# Mutating a minibinder against a MerR family transcriptional regulator

The target was a MerR family transcriptional regulator from Stappiaceae.

Target sequence: MKLLDIAEVSRQTGVAASTLRYYEEQGLIESMGRRGLKRLFEPNIALKLSFISLGKAAGFSLEDIKGMIGANGQPKISRDKLFERVAELDDQIKRLQKLREAVKHVAECPHPSHMDCGKFRRLLQIGTRRRPAKAGKPSTPRRSNAKP

Starting binder sequence: ESMVEFALRMGEGLQGDDPEMARLFKLIRSGDYREALRLVRRLRRERYEKSDDEIERAAMRLFYFYVKFELQ

This is the structural model for those sequences.
Amino acid sequence: MKLLDIAEVSRQTGVAASTLRYYEEQGLIESMGRRGLKRLFEPNIALKLSFISLGKAAGFSLEDIKGMIGANGQPKISRDKLFERVAELDDQIKRLQKLREAVKHVAECPHPSHMDCGKFRRLLQIGTRRRPAKAGKPSTPRRSNAKP
Amino acid sequence: ESMVEFALRMGEGLQGDDPEMARLFKLIRSGDYREALRLVRRLRRERYEKSDDEIERAAMRLFYFYVKFELQ
């Protein structure tokens, strides 16, 4: 029932005070009042911070997460954004499946020279294609979140 | 409570076949928060504080704070 100052929120959640100030600056969280110079937050702020962390882990930007939280602090999960994320994940799955099969083929190749294996040569071509584009950059990885 | 519903649906999609996770989700959905709190504390300590899966850690933290604040 009692409001929490930023130090108490940080201690309960493990979120650094500087990150909490940043989230407030970006409109992701909002203080409810003040005790002197200290900002006070409602006790459920830890739940909201945990939702922000979950959204980030699921691959949403802070801007997307802000839209999901909604204007009145009630989360409003956009179905369109969720399906967009599903499509991005589908693409990542397809790429990983191709890579898995290529690596599996290399592992099953009886050698003695992998250069004699056509599928090994195709794996090398996949790797060269993943090098930074010449200059520009496209490719990449914007949605790509394939990099752990 | 859509934040909690989001987290529950994510967890059911990722971990719905795990009996202990299914029990946690059921306890939360049924409002058995004292038992849910005991279970989520144990699961965090035993399985998820050392997990490298950020989604699982974030979801478990959300469940913990939700259940804790519903009790207080």
């Amino acid at each position: 029932m009692k409001l929490l100052d930023i130090a108490e929120v940080s201690r309960q959640t493990g979120v650094a005070a500087s990150t909490l100030r940043y989230y407030e600056e970006q409109g992701l969280i909002e203080s409810m009042g003040r005790r002197g110079l200290k900002r006070l937050f409602e006790p459920n702020i830890a739940l909201k911070l945990s939702f922000i962390s979950l959204g980030k882990a699921a691959g949403f930007s802070l801007e997307d997460i802000k839209g999901m939280i909604g204007a009145n602090g009630q989360p409003k999960i956009s179905r369109d954004k969720l399906f967009e994320r599903v499509a991005e994940l589908d693409d990542q799955i397809k790429r990983l499946q191709k890579l898995r099969e290529a690596v599996k083929h290399v592992a099953e190749c009886p050698h003695p020279s992998h250069m004699d294996c056509g599928k090994f040569r195709r794996l090398l071509q996949i790797g060269t294609r993943r090098r930074p584009a010449k200059a520009g950059k496209p490719s990449t990885p914007r949605r790509s979140n394939a990099k752990p | 409570e859509s934040m909690v519903e989001f987290a529950l649906r994510m967890g059911e999609g990722l971990q719905g076949d795990d009996p202990e996770m299914a029990r946690l989700f059921k306890l939360i959905r049924s409002g058995d928060y004292r038992e849910a709190l005991r279970l989520v504390r144990r699961l965090r300590r035993e399985r998820y504080e050392k997990s490298d899966d950020e989604i699982e850690r974030a979801a478990m933290r959300l469940f913990y704070f939700y259940v804790k604040f519903e009790l207080q």

All structures and binding outcomes here were predicted by computation, not measured.

## Glu54→Ala/Leu62→Glu

The starting binder served as the first template. In its fourth helix, Glu54 grazed target Ala57, and Leu62 rested against target Leu47, Ser50 and Phe51. Relative to the template, the double mutant was predicted to bind far worse. It could not be placed reliably on the target. Burying a charge at position 62 was the likely cost, although neither mutation was tested alone.

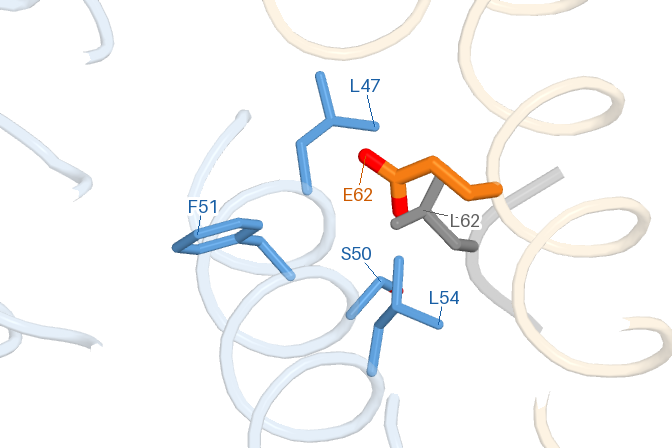
Leu62→Glu, with the old side chain in gray, the new one in orange, and target Leu47, Ser50, Phe51 and Leu54 in blue. Dashes in these pictures mark polar contacts in a single prediction; the text counts only contacts that most of the models share.

## Arg61→Asn

Binder Arg61, in helix 4, lightly touched target Thr13, Ser50 and Ser53. Modelling placed the Asn mutant above the template, and it became the new template. Asn61 only brushed Ser50. Binder Glu54 and Phe65 gained contacts with target Ala57 and Leu47, respectively, while binder Ile55 left target Ala58. Removing a long, charged side chain may have let the helix settle differently.

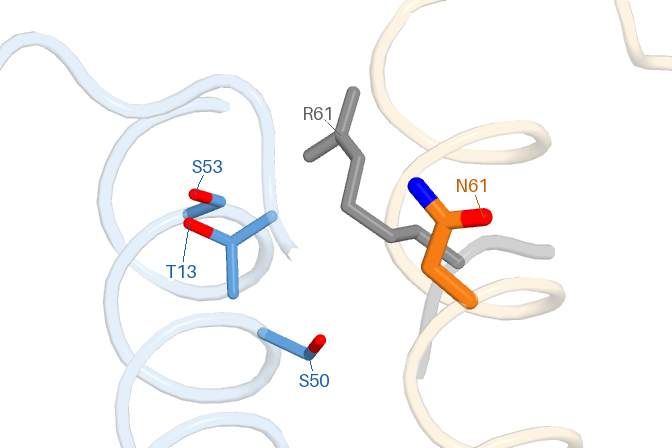
Arg61→Asn beside target Thr13, Ser50 and Ser53.

## Glu1→Met/Ala59→Leu

The binder's terminal Glu1 had no lasting contact, and Ala59 in helix 4 just reached target Leu54. With both mutations, predicted affinity rose, and the pair was carried forward. Leu59 now sat against Leu54, and Met1 grazed target Pro75, which binder Ser2 released. Fuller nonpolar coverage of Leu54 was a plausible reason, but the two contributions were not separated.

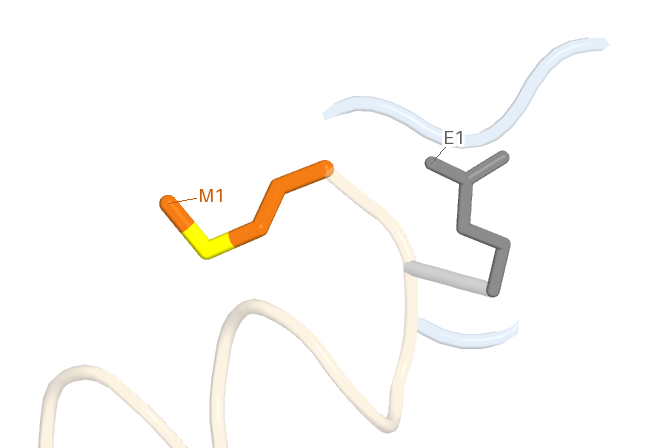
Glu1→Met, with the old binder superimposed on the new pose.

## Glu54→Tyr/Phe69→Tyr

At opposite ends of binder helix 4, Glu54 met target Ala57 and Phe69 met Asn44 in a target loop. Swapping in two tyrosines gave a mutant expected to bind much like the template, so it was not kept. Tyr54 only skimmed Ala57, while Tyr69 stayed on Asn44, suggesting that the added hydroxyl made little difference.

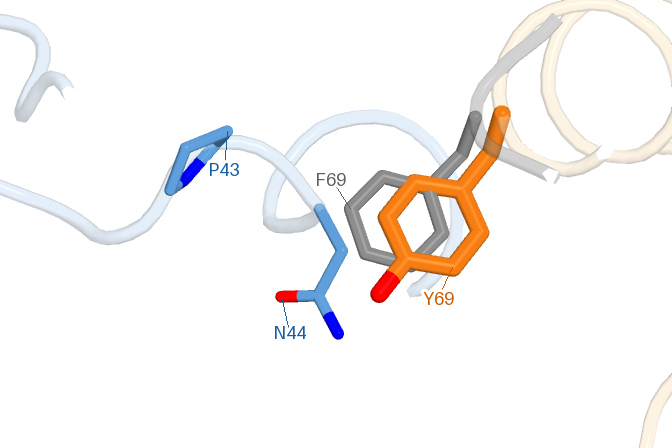
Phe69→Tyr near target Pro43 and Asn44.

## Phe6→Arg

Phe6, in binder helix 1, lay against target Phe51 and Leu54. The predicted effect of Arg on binding was strongly unfavorable. Arg6 lost both contacts and leaned on target Ile77. Its charged tip was probably a poor substitute for a ring among these hydrophobic residues.

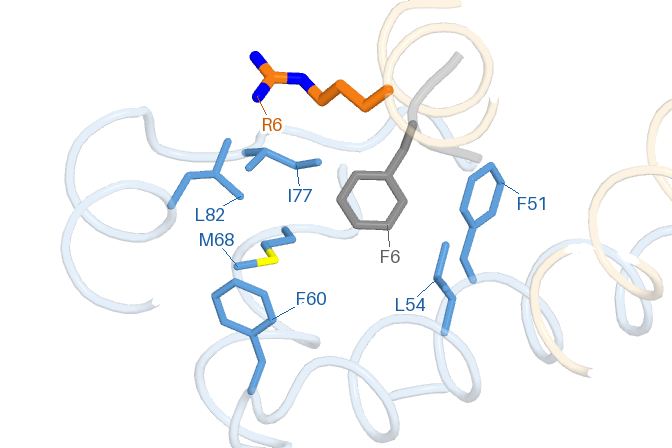
Phe6→Arg among target Phe51, Leu54, Phe60, Met68, Ile77 and Leu82.

## Phe65→His

Binder Phe65, in helix 4, covered target Ala46. Compared with the template, the His mutant was predicted to bind about equally well and was set aside. His65 preserved the contact, so a smaller, more polar ring apparently sufficed against alanine's methyl group.

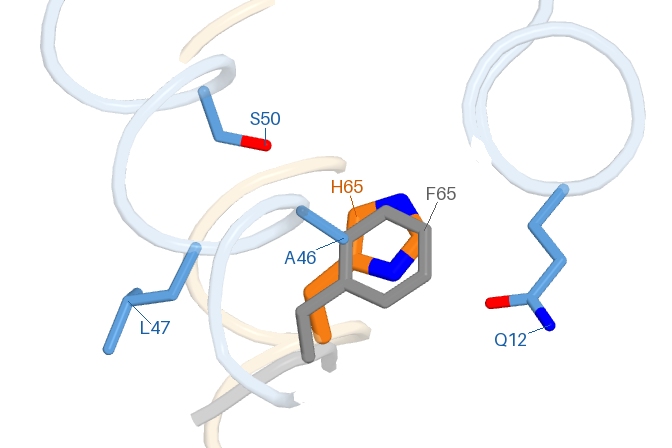
Phe65→His with target Gln12, Ala46, Leu47 and Ser50.

## Ala7→Trp

Ala7, in binder helix 1, made glancing contact with target Leu54. Computation put the Trp mutant far below the template. Trp7 reached target Leu47 and Phe51, and binder Met3 gained target Pro75. However, binder Met3 and Leu62 both lost Leu47, and binder Phe6 lost Leu54. The bulky indole seemed to make its contacts by displacing its neighbors.

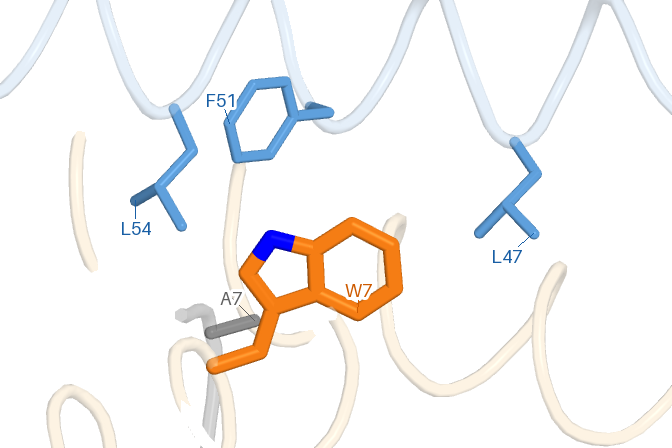
Ala7→Trp beside target Leu47, Phe51 and Leu54.

## Gln72→Phe

The binder's last residue, Gln72, rested on target Met1. With Phe there, predicted affinity stayed about where it was, and the template was retained. Phe72 found no stable partner, which suggested that the original contact contributed little.

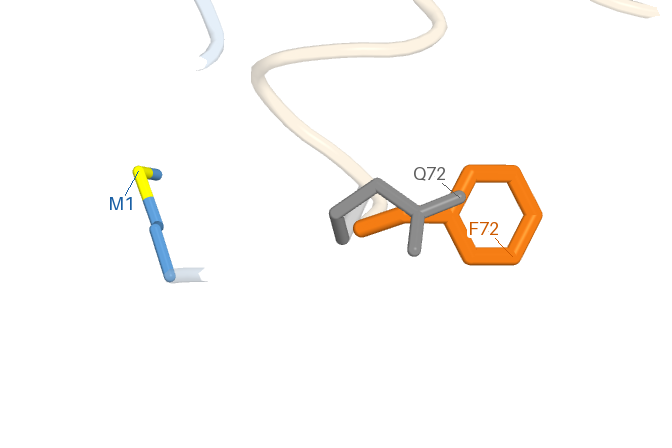
Gln72→Phe near target Met1.

## Ala7→Phe/Phe65→Ile

Binder Ala7 grazed target Leu54, and binder Phe65 lay on target Ala46. Introducing Phe and Ile produced a much weaker binder in the prediction. Phe7 met target Phe51, and Ile65 touched Ala46 and target Leu47. Binder Leu62 shifted from Leu47 to Leu54, and binder Ala58 lost target Ser53. The resemblance to Ala7→Trp pointed to crowding at position 7, without excluding a part for Ile65.

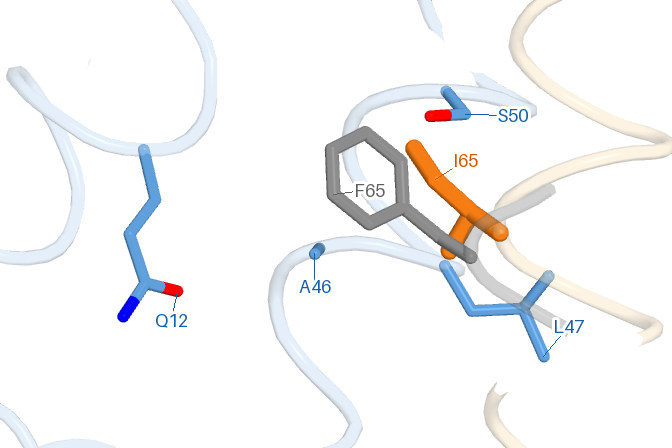
Phe65→Ile with target Gln12, Ala46, Leu47 and Ser50.

## Met10→Tyr/Asn61→Asp

Met10 in binder helix 1 scarcely reached target Ala58, and binder Asn61 brushed target Ser50. The computed effect of the pair on binding was unfavorable. Tyr10 settled against target Leu54 and Ala58, while Asp61 still brushed Ser50. These contacts did not explain the loss, which could have come from the larger ring, the new charge or both.

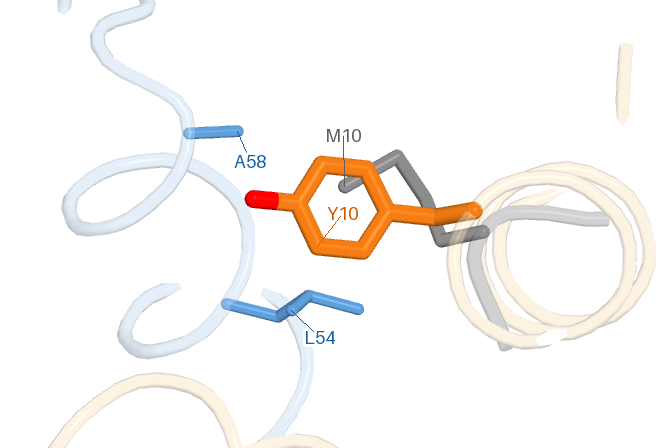
Met10→Tyr beside target Leu54 and Ala58.

## Phe6→Tyr

The ring of binder Phe6 sat on target Phe51 and Leu54. Relative to the template, the Tyr mutant was predicted to bind worse. Tyr6 held both contacts and also met target Ile77, so lost packing was not an evident cause. More likely, its hydroxyl was costly to bury in nonpolar surroundings.

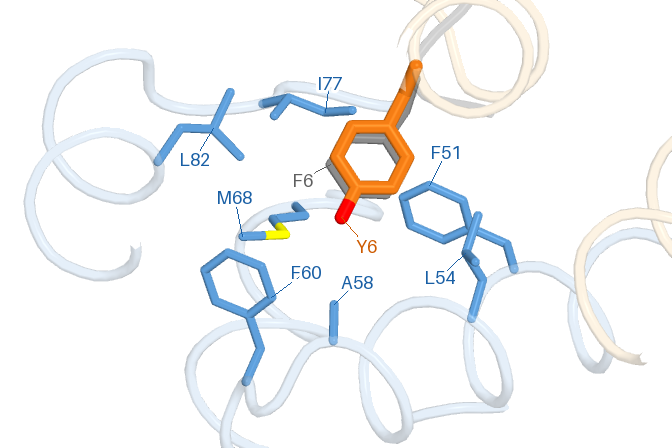
Phe6→Tyr among target Phe51, Leu54, Ala58, Phe60, Met68, Ile77 and Leu82.

## Phe65→Ile/Phe69→Ser

Binder Phe65 and Phe69 contacted target Ala46 and Asn44, respectively. Modelling placed this mutant roughly level with the template, which stayed in use. Ile65 spanned target Ala46 and Leu47, Ser69 held no contact, and binder Ala58 lost target Ser53. Neither ring appeared essential, and the tolerance of Ile65 here further implicated Phe7 in the earlier loss.

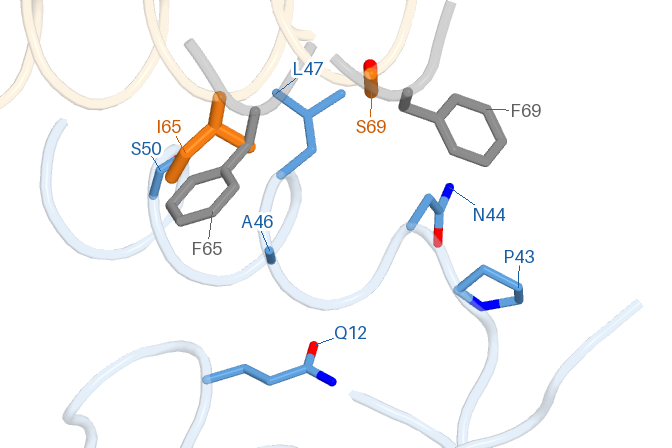
Phe65→Ile/Phe69→Ser with target Gln12, Pro43, Asn44, Ala46, Leu47 and Ser50.

## Phe6→Lys

Binder Phe6 bridged Phe51 and Leu54, about a turn apart on a target helix. With Lys in its place, predicted affinity fell steeply. Lys6 made no persistent contact, although binder Met10 moved onto Leu54. As with Arg, a flexible, charged side chain seemed unable to replace the hydrophobic ring.

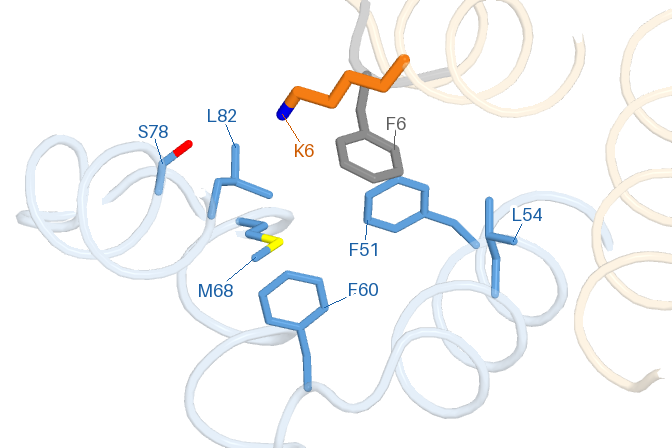
Phe6→Lys among target Phe51, Leu54, Phe60, Met68, Ser78 and Leu82.

## Glu54→Asp/Leu62→Phe

Binder Glu54 lay against target Ala57, and binder Leu62 against target Leu47, Ser50 and Phe51. Swapping in Asp and Phe gave a binder predicted to be stronger, and it became the template. Asp54 only grazed Ala57, while Phe62 kept leucine's partners. Binder Phe6 gained target Phe60, and binder Met3 lost Leu47. The larger ring may have filled this mostly nonpolar patch better, though its effect was not separated from that of Asp54.

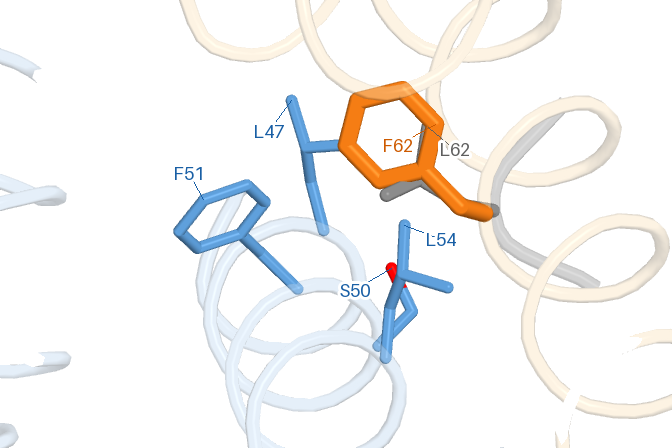
Leu62→Phe beside target Leu47, Ser50, Phe51 and Leu54.

## Lys26→Arg/Lys68→Arg

Neither Lys26 in binder helix 2 nor Lys68 in helix 4 touched the target consistently. The predicted effect of the two mutations was negligible, and they were not adopted. The arginines kept the positive charges and likewise stayed off the target, presumably leaving the interface undisturbed.

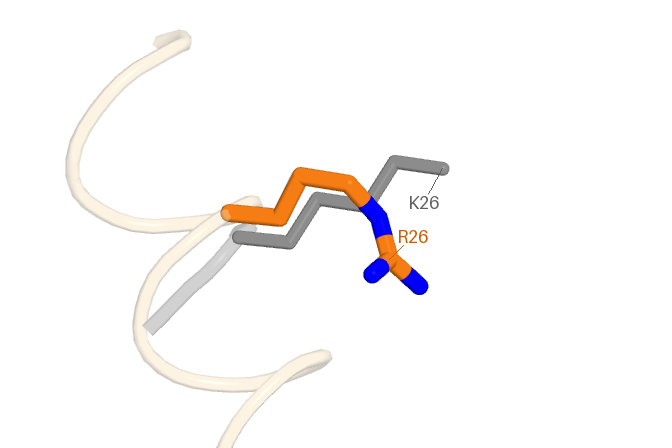
Lys26→Arg, with no target residue close enough to be drawn.

## Gly31→Glu

Gly31 lay in a binder loop, without a regular partner on the target. The Glu mutant was expected to bind about as well as the template and did not replace it. Glu31 also found no partner, so its charge probably faced solvent.

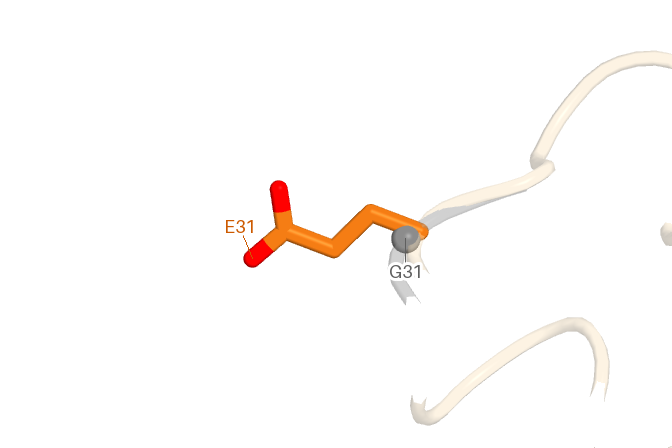
Gly31→Glu, with no target residue nearby.

## Glu46→Asp

Glu46, in binder helix 3, had no sustained contact with the target. Computation ranked the Asp mutant about even with the template, which again remained. Asp46 stayed outside the interface too. Binder Phe6 lost contact with target Leu82, at no apparent cost.

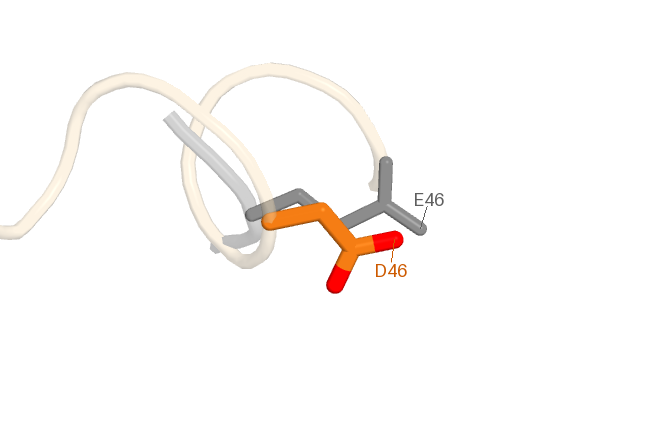
Glu46→Asp, with no target residue within drawing range.

## Met3→Trp

Met3, in binder helix 1, rested on target Phe51 and Ile69. With Trp, predicted affinity was essentially unchanged, so Met was retained. Trp3 kept those contacts and added target Leu47, Lys48 and Pro75. The contacts did not reveal why the wider footprint brought no gain.

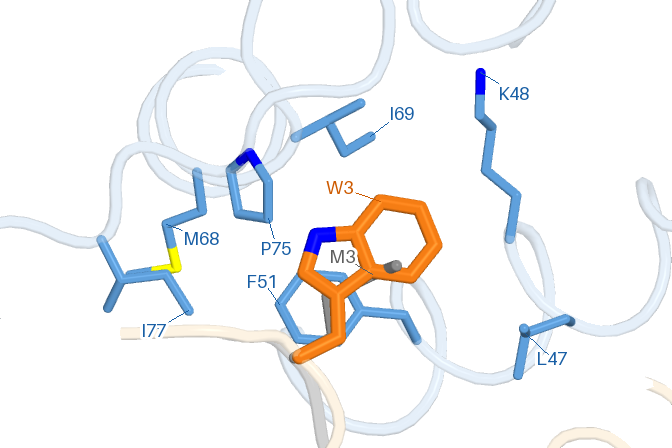
Met3→Trp among target Leu47, Lys48, Phe51, Met68, Ile69, Pro75 and Ile77.

## Glu1→Met/Glu54→Asp/Ala59→Leu/Arg61→Asn/Leu62→Phe

The best design overall carried these five mutations. It was predicted to bind far better than the starting binder, and its interface was modelled with confidence.

Final binder sequence: MSMVEFALRMGEGLQGDDPEMARLFKLIRSGDYREALRLVRRLRRERYEKSDDDIERALMNFFYFYVKFELQ

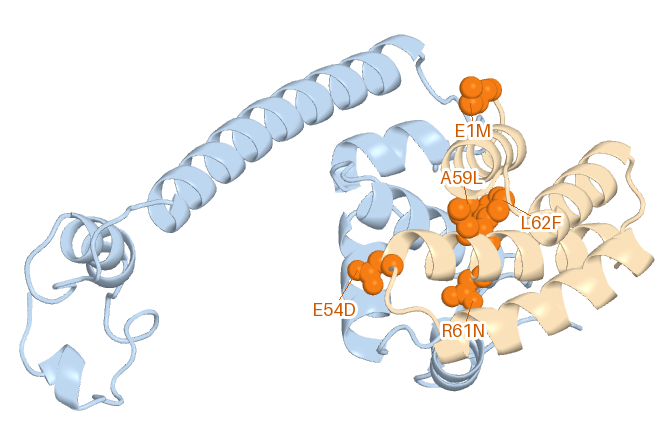
The final complex, with the target in pale blue, the binder in pale orange and the mutated side chains as orange spheres.

## What the target wants from a binder

The predictions favored hydrophobic coverage of the target helix bearing Leu47, Phe51 and Leu54, supplied by binder helices 1 and 4. On helix 1, position 6 called for a nonpolar ring. In the final design, Phe6 contacted target Phe51, Leu54, Phe60, Ile77 and Leu82, supported by binder Met1 on Ile77 and Met3 on Phe51 and target Ile69. Position 3 accepted Met or Trp, whereas position 7 favored the small Ala.

On helix 4, the favored combination placed Phe62 against target Leu47, Ser50 and Phe51, and nonpolar Ile55, Ala58 and Leu59 around target Leu54, with Tyr66 also on Leu47. Leu59 and Phe62 each arrived with a second mutation, so their individual benefits remained inferences. Short, neutral Asn was preferred to Arg at position 61. Binder positions 65, 69 and 72 appeared tolerant, and mutations away from the interface changed little.

The predictions argued against a charge or hydroxyl at binder position 6, a bulky ring at 7 and, probably, a charge at 62. They gave no reliable reward for extra contacts alone, least of all when a larger side chain disturbed the packing around it.